User: The target is TusC, an archaeal sulfurtransferase complex subunit: MMDFTERKVLILVSNKPFGKITAAEGWRAAVGMFGMDHESQLLFIGDGVYGLMKDQDIVPIRMFKSTFESFDGIISASKKSLEERNIDASEIFEEVQILEEAEVAKTLIENEVIISF

The starting nanobody is: QVQLVESGGALVQPGGSLRLSCAASGFISSIRSMRWYRQAPGKEREWVAGILIREGWISYEDSVKGRFTISRDDARNTVYLQMNSLKPEDTAVYYCAALAALPDDPGIFELYWGQGTQVTVSS

Predicted starting complex, target first:
């Protein structure tokens, strides 16, 4: 068997949040991976980037986001997706790494599991 | 499910070239990426190169950039790894892998593996 107990998991958020539960799903999953001894990171693409806006009701995600960051979890967003939606870097959470298309591709290719939201 | 069959592994001299093939069959419409990994004796498996099927984007591990080229033949559902300027440190079992959606939960993607093909670079 080629899989290991510790796996690289990418939580891919591509859908626009449209409710308290949906907004939190990706963040909760990313935190849960650390609790299962997996390495996880979050990547927001497409309409998912709306979930990174500073100007939102943060209550549904606050605890999960804080916990994920306490594990030094990586939060990334597609530059192209932000530009297509006229979202400036100053409008999203400070901790977010903004990735060029090549870096997005590398992230999508290097992870062993992808869970999409 | 997805099935992968690698071929093309051989013994070659340093500086030589080799082309690996990976033929995919089964539920190929669920494949998001095709990838090459390698595992040298006594080492952990490492990612070598990959391609996103829909987007056509390709990425390589740093030590193989400029020497290895990934390509595909969509009509045959086959991905290739052209390996040039081979070095002894490229000696490994090369594995094809496909990141594909789970049948029962298409929002989750996991790797499906081939059996591997041995590449040996030696004088």
């Amino acid at each position: 068997m080629m899989d290991f107990t510790e796996r690289k998991v990418l939580i891919l958020v591509s859908n626009k949040p449209f409710g308290k539960i949906t907004a939190a799903e990706g963040w909760r999953a990313a935190v849960g991976m650390f609790g299962m001894d997996h390495e996880s990171q979050l990547l927001f693409i497409g309409d998912g980037v709306y979930g990174l806006m500073k100007d939102q009701d943060i209550v549904p995600i606050r605890m999960f986001k804080s916990t994920f960051e306490s594990f030094d979890g990586i939060i990334s967003a597609s530059k192209k997706s932000l530009e297509e939606r006229n979202i400036d870097a100053s409008e999203i959470f400070e901790e977010v790494q903004i990735l060029e298309e090549a870096e997005v591709a590398k992230t999508l290719i290097e992870n062993e599991v992808i869970i999409s939201f | 499910q997805v099935q992968l069959v690698e071929s093309g592994g051989a013994l070659v001299q340093p500086g030589g070239s080799l082309r690996l093939s990976c033929a995919a069959s089964g539920f190929i419409s669920s494949i998001r990426s095709m990838r090459w990994y390698r595992q040298a004796p006594g080492k952990e498996r490492e990612w070598v190169a990959g391609i996103l099927i829909r987007e056509g984007w390709i990425s390589y591990e740093d030590s193989v950039k400029g020497r290895f080229t990934i390509s595909r033949d969509d009509a045959r559902n086959t991905v290739y790894l052209q390996m040039n300027s081979l070095k002894p440190e490229d000696t490994a079992v090369y594995y094809c892998a496909a990141l594909a959606a789970l049948p029962d939960d298409p929002g989750i993607f996991e790797l499906y593996w081939g059996q591997g093909t041995q590449v040996t670079v030696s004088s």

Where is the site?

Expert: It covers the target's helix around A105 to E110, loop residues R7, N111 and E112, and the strand V113 to S116. Numbering runs sequentially along each chain, not by an antibody scheme. All structures and binding outcomes here are computed, and none is measured.

User: How does E55K+W57Y fare in the first round?

Expert: It scores below the start, which remains the current lead. These CDR2 swaps reverse a charge and shrink an aromatic side chain. Neither design has a reliable pose, so contacts cannot explain the difference.

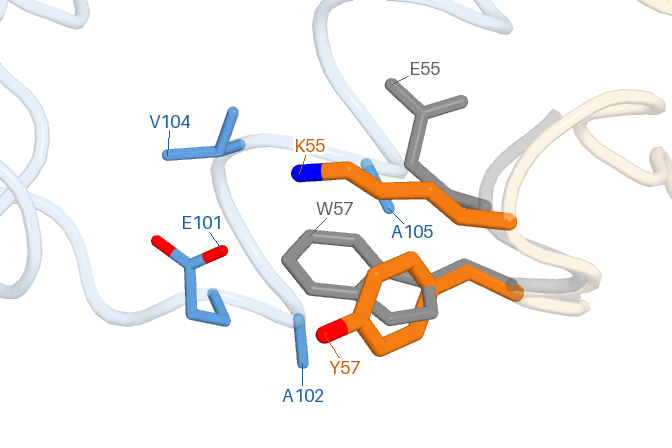
E55K+W57Y is shown with target E101, A102, V104 and A105, with old side chains gray, new ones orange and target residues blue. Dashes in these pictures mark polar contacts in a single prediction; the text follows the consensus of the predictions, so the two can differ.

User: What about G50Y+L52K+I108P?

Expert: This also ranks below the start. CDR2 gains a ring and a charge, and CDR3 gains a proline, but the binder's placement stays uncertain.

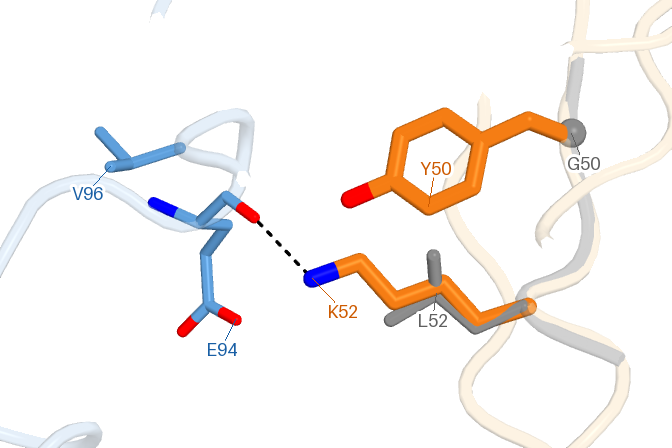
G50Y+L52K appears with target E94 and V96, the old binder overlaid on the new pose.

User: And R35P+L111P?

Expert: By the model, it is less likely to bind than the start. Each proline, one in CDR1 and one in CDR3, removes a backbone hydrogen-bond donor, though no dependable pose shows whether that matters.

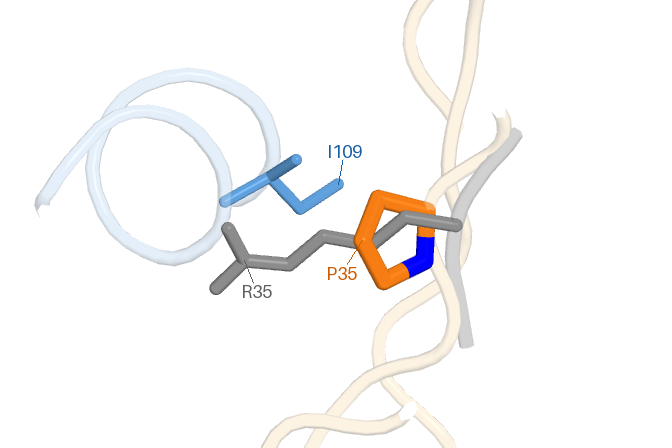
R35P appears with target I109, the old binder overlaid on the new pose.

User: What does R32L+L99F+G107N do?

Expert: It scores below the start. CDR1 loses a charge, while CDR3 gains a ring and an amide. The pose remains unsettled, and no single swap can be blamed.

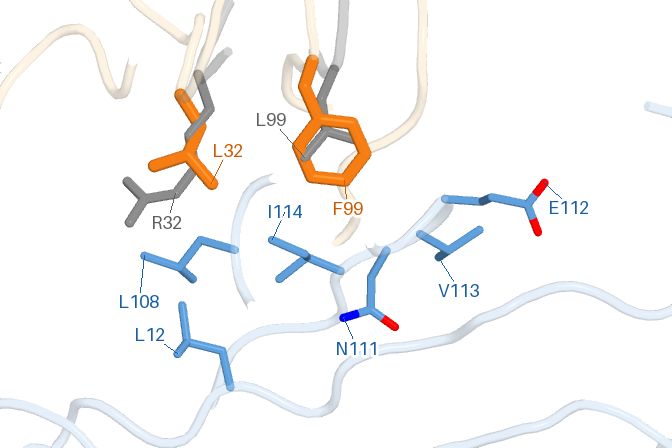
R32L+L99F is drawn with target L12, L108 and N111 to I114.

User: And L99K+G107E+L111Y?

Expert: This falls below the start too. It puts two charges and a tyrosine into CDR3, again without trustworthy contacts to interpret.

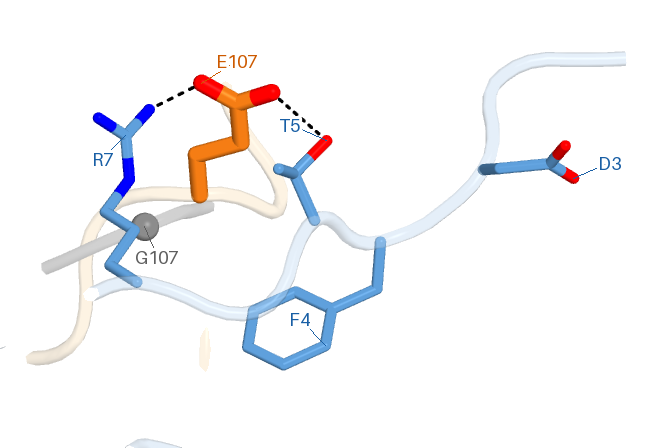
G107E appears with target D3, F4, T5 and R7, the old binder overlaid on the new pose.

User: What about G107N alone?

Expert: It scores far above the start and becomes the current lead. The model now settles on a pose, with binder N107 resting against target S116 and their backbones hydrogen-bonded. Asparagine is less flexible than glycine and may steady CDR3 along the target strand. The fourth round included this swap, so R32L, L99F or both apparently cancel its benefit.

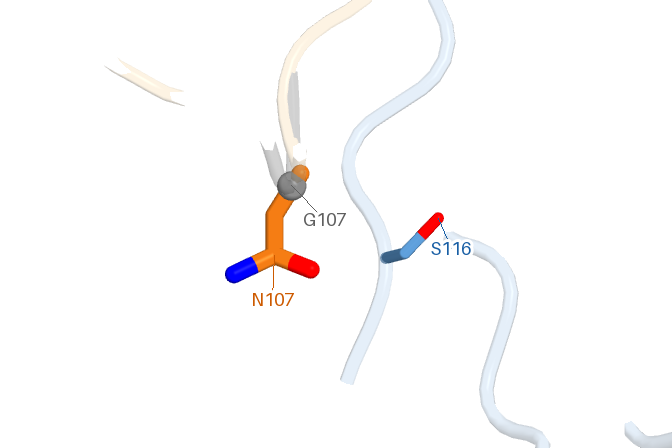
G107N is shown with target S116.

User: How does G50A do on that lead?

Expert: It scores far below. In CDR2, G50 only grazes target I109. Alanine presses against that residue, but the binder's framework W47 loses contact with target E110. There may be too little room here for even a methyl group.

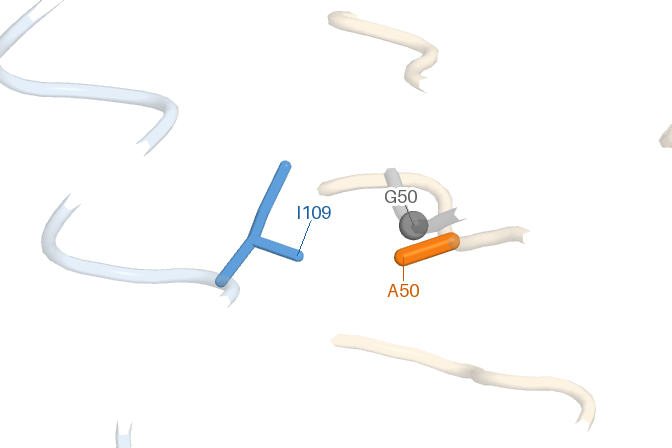
G50A is shown with target I109.

User: And R35V+F109G?

Expert: The model finds it far less likely to bind. In the current lead, binder R35 lies against target I109 and hydrogen-bonds to the backbone of target L108, I109 and N111. Binder F109 touches target I114 and pairs with its backbone. The variant has no reliable pose. Valine cannot make arginine's side-chain bonds, and glycine may loosen CDR3, so either could contribute.

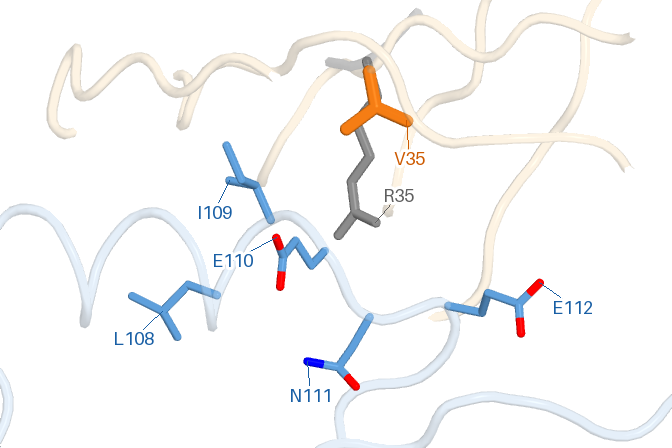
R35V is drawn with target L108 to E112.

User: What happens with N107Y?

Expert: It lands far below the current lead. The pose that held binder N107 against target S116 becomes uncertain, suggesting that a large ring fits poorly there.

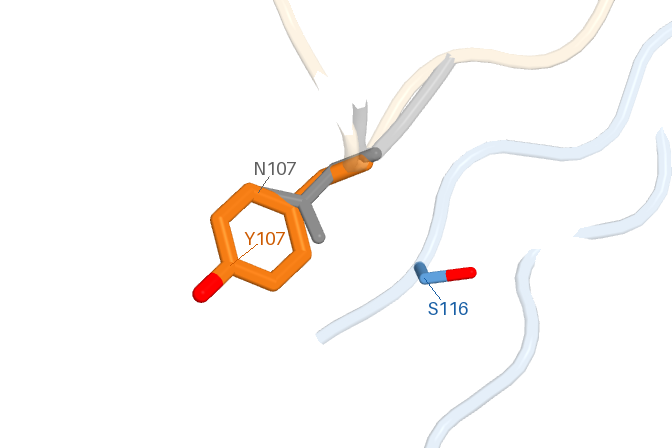
N107Y is shown with target S116.

User: And S59Q+N107W+L111K?

Expert: This scores far below the current lead as well. Beforehand, binder S59 brushes target K106 and I109, N107 bonds to target S116, and L111 rests on target E112. Afterward, the binder cannot be placed reliably. Tryptophan may repeat tyrosine's problem, but this round does not isolate it.

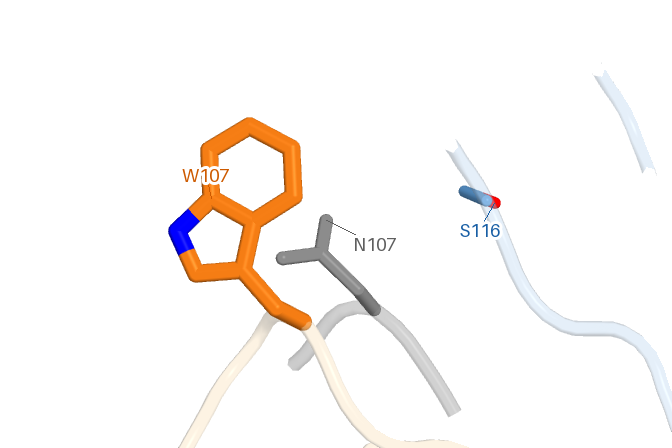
N107W appears with target S116, the variant overlaid on the earlier design's pose.

User: How about S29F+W57Y+E110Y?

Expert: By the model, binding is far less likely. In the current lead, binder W57 covers target E101, A102 and A105, binder E110 meets target V113, and binder S29 has no consistent contact. The variant lacks a settled pose, leaving the cause unclear.

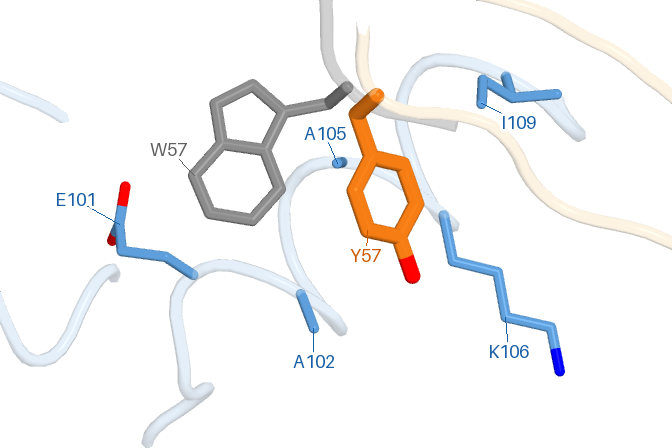
W57Y is drawn with target E101, A102, A105, K106 and I109.

User: What does I108L do?

Expert: It scores below the current lead. Both side chains sit against target I115, and binder N107 even gains a hydrogen bond to target S116, so the contacts do not explain the drop. Isoleucine branches close to the backbone, which may better support an extended strand.

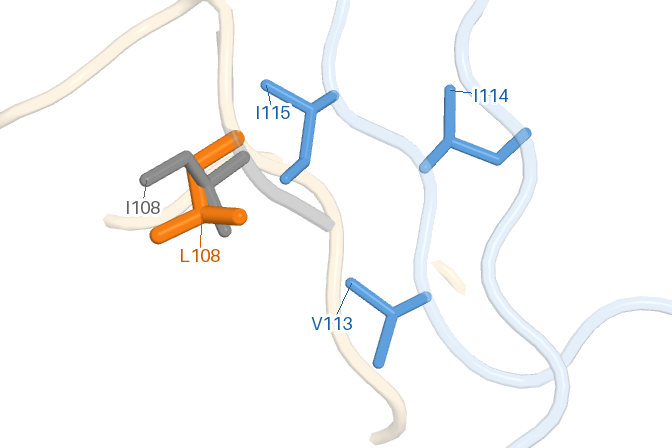
I108L is shown with target V113, I114 and I115.

User: And N107V?

Expert: It ranks far below the current lead. The pairing with target S116 gives way to an uncertain pose. Valine is small, so bulk alone cannot explain this position. Asparagine may allow a backbone shape that valine and the aromatics disfavor and glycine holds too loosely.

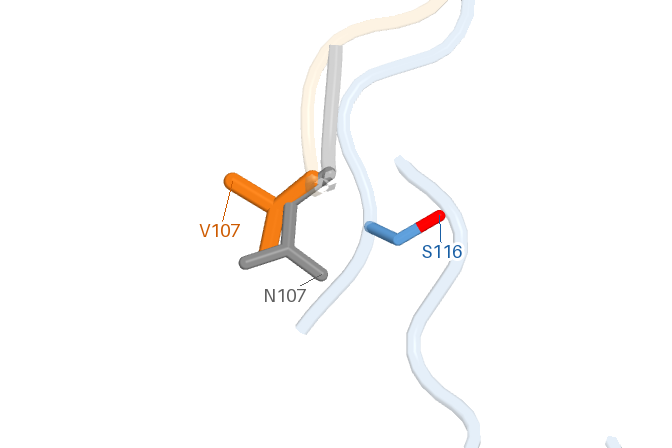
N107V is shown with target S116.

User: What about I108Y?

Expert: It scores below the current lead. Tyrosine keeps the contact with target I115 and also reaches V113, while binder N107 gains a hydrogen bond to target S116. However, binder W47 loses target E110, and binder E110 loses target V113. The ring may gain its contact at the expense of others.

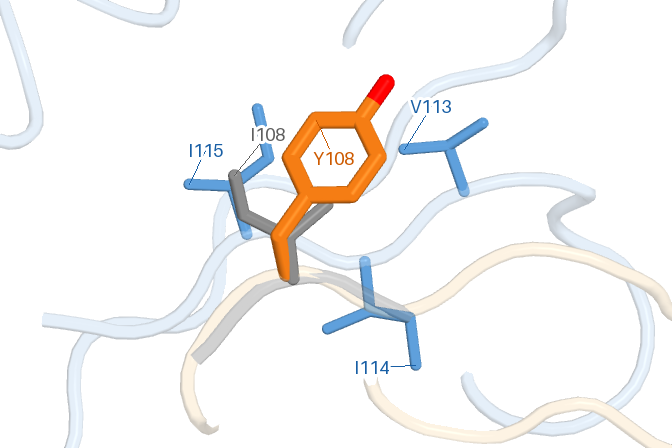
I108Y is drawn with target V113, I114 and I115.

User: And F109Y+L111M?

Expert: The model rates it less likely to bind than the current lead. Binder Y109 keeps the packing and backbone bond with target I114, and M111 touches target E112 as leucine does. These unchanged contacts offer no explanation.

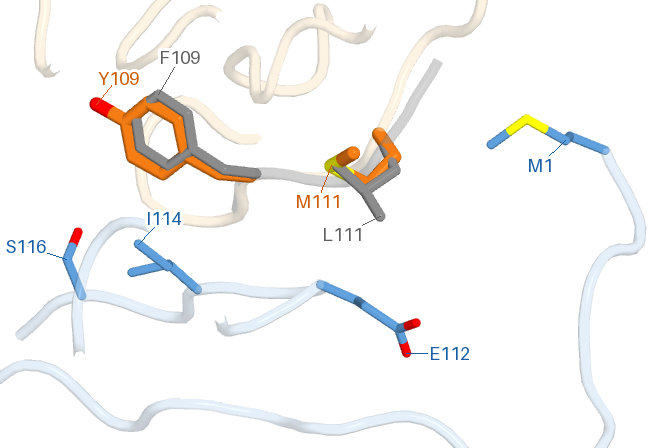
F109Y+L111M appears with target M1, E112, I114 and S116.

User: How does W57A+F109N fare?

Expert: It scores above the current lead and replaces it. Binder A57 gives up tryptophan's packing on target E101, A102 and A105, and only skims A105 and I109. Binder N109 stops packing against target I114 but keeps the backbone bond, and binder W47 gains contact with target K106. Neither removed aromatic seems essential. Smaller side chains may let the binder settle differently, though neither swap can be credited alone.

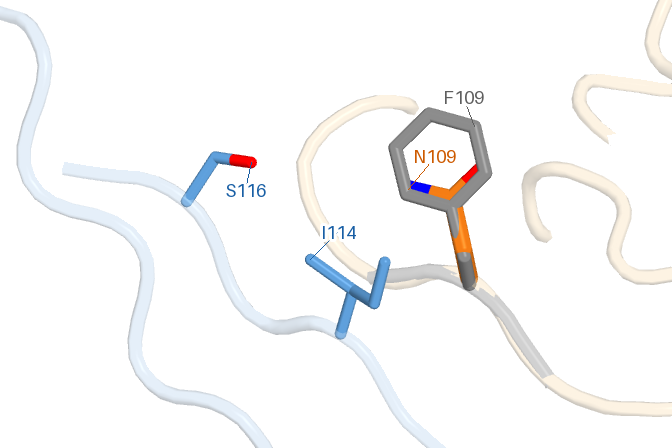
F109N is shown with target I114 and S116.

User: And I58T+N109S+L111I?

Expert: This ranks above the current lead, and all three swaps carry forward. Binder I111 keeps leucine's contact with target E112 and adds a backbone hydrogen bond to it, while binder L99 now touches E112 too. Binder S109 retains the backbone bond to target I114, and T58 loses isoleucine's faint contact with target I109. Isoleucine's strand preference may extend the pairing at 111, but the swaps are not separated.

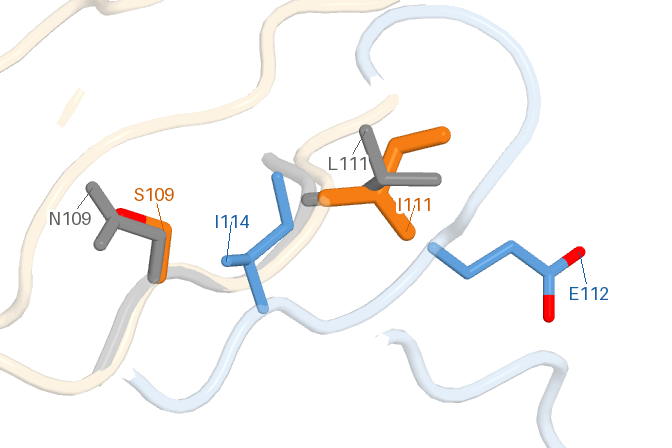
N109S+L111I is drawn with target E112 and I114.

User: Which design ranks highest overall?

Expert: The one carrying W57A+I58T+G107N+F109S+L111I, which scores far above the start and has a confidently predicted interface.

Its sequence is: QVQLVESGGALVQPGGSLRLSCAASGFISSIRSMRWYRQAPGKEREWVAGILIREGATSYEDSVKGRFTISRDDARNTVYLQMNSLKPEDTAVYYCAALAALPDDPNISEIYWGQGTQVTVSS

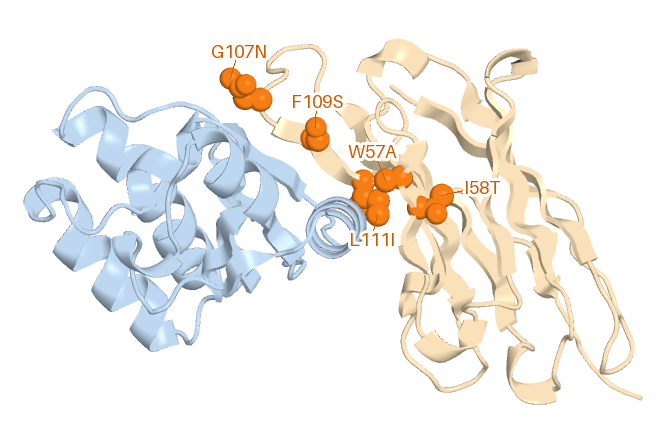
The whole final complex shows the target in pale blue and the binder in pale orange, with side chains that differ from the start as orange spheres.

User: What does this target want from a binder?

Expert: The predictions favor a CDR3 that runs along the target strand, with binder N107, S109 and I111 bonding backbone to backbone with target S116, I114 and E112. Asparagine is the best residue tried at 107, and isoleucine at 108, against target I115. A small polar residue suffices at 109, isoleucine suits 111, and binder E110 and L99 add contacts along the same stretch.

At the target helix, the favored design keeps binder R35 for hydrogen bonds to the backbone, hydrophobic W47 and L52 around target I109, and small S59 against target K106. Binder position 57 needs no large ring.

The predictions disfavor alanine in place of binder G50, glycine, valine or tyrosine at 107, and leucine or tyrosine at 108. Variants that replace R35 or add prolines also rank lower, though those swaps appear only in combinations.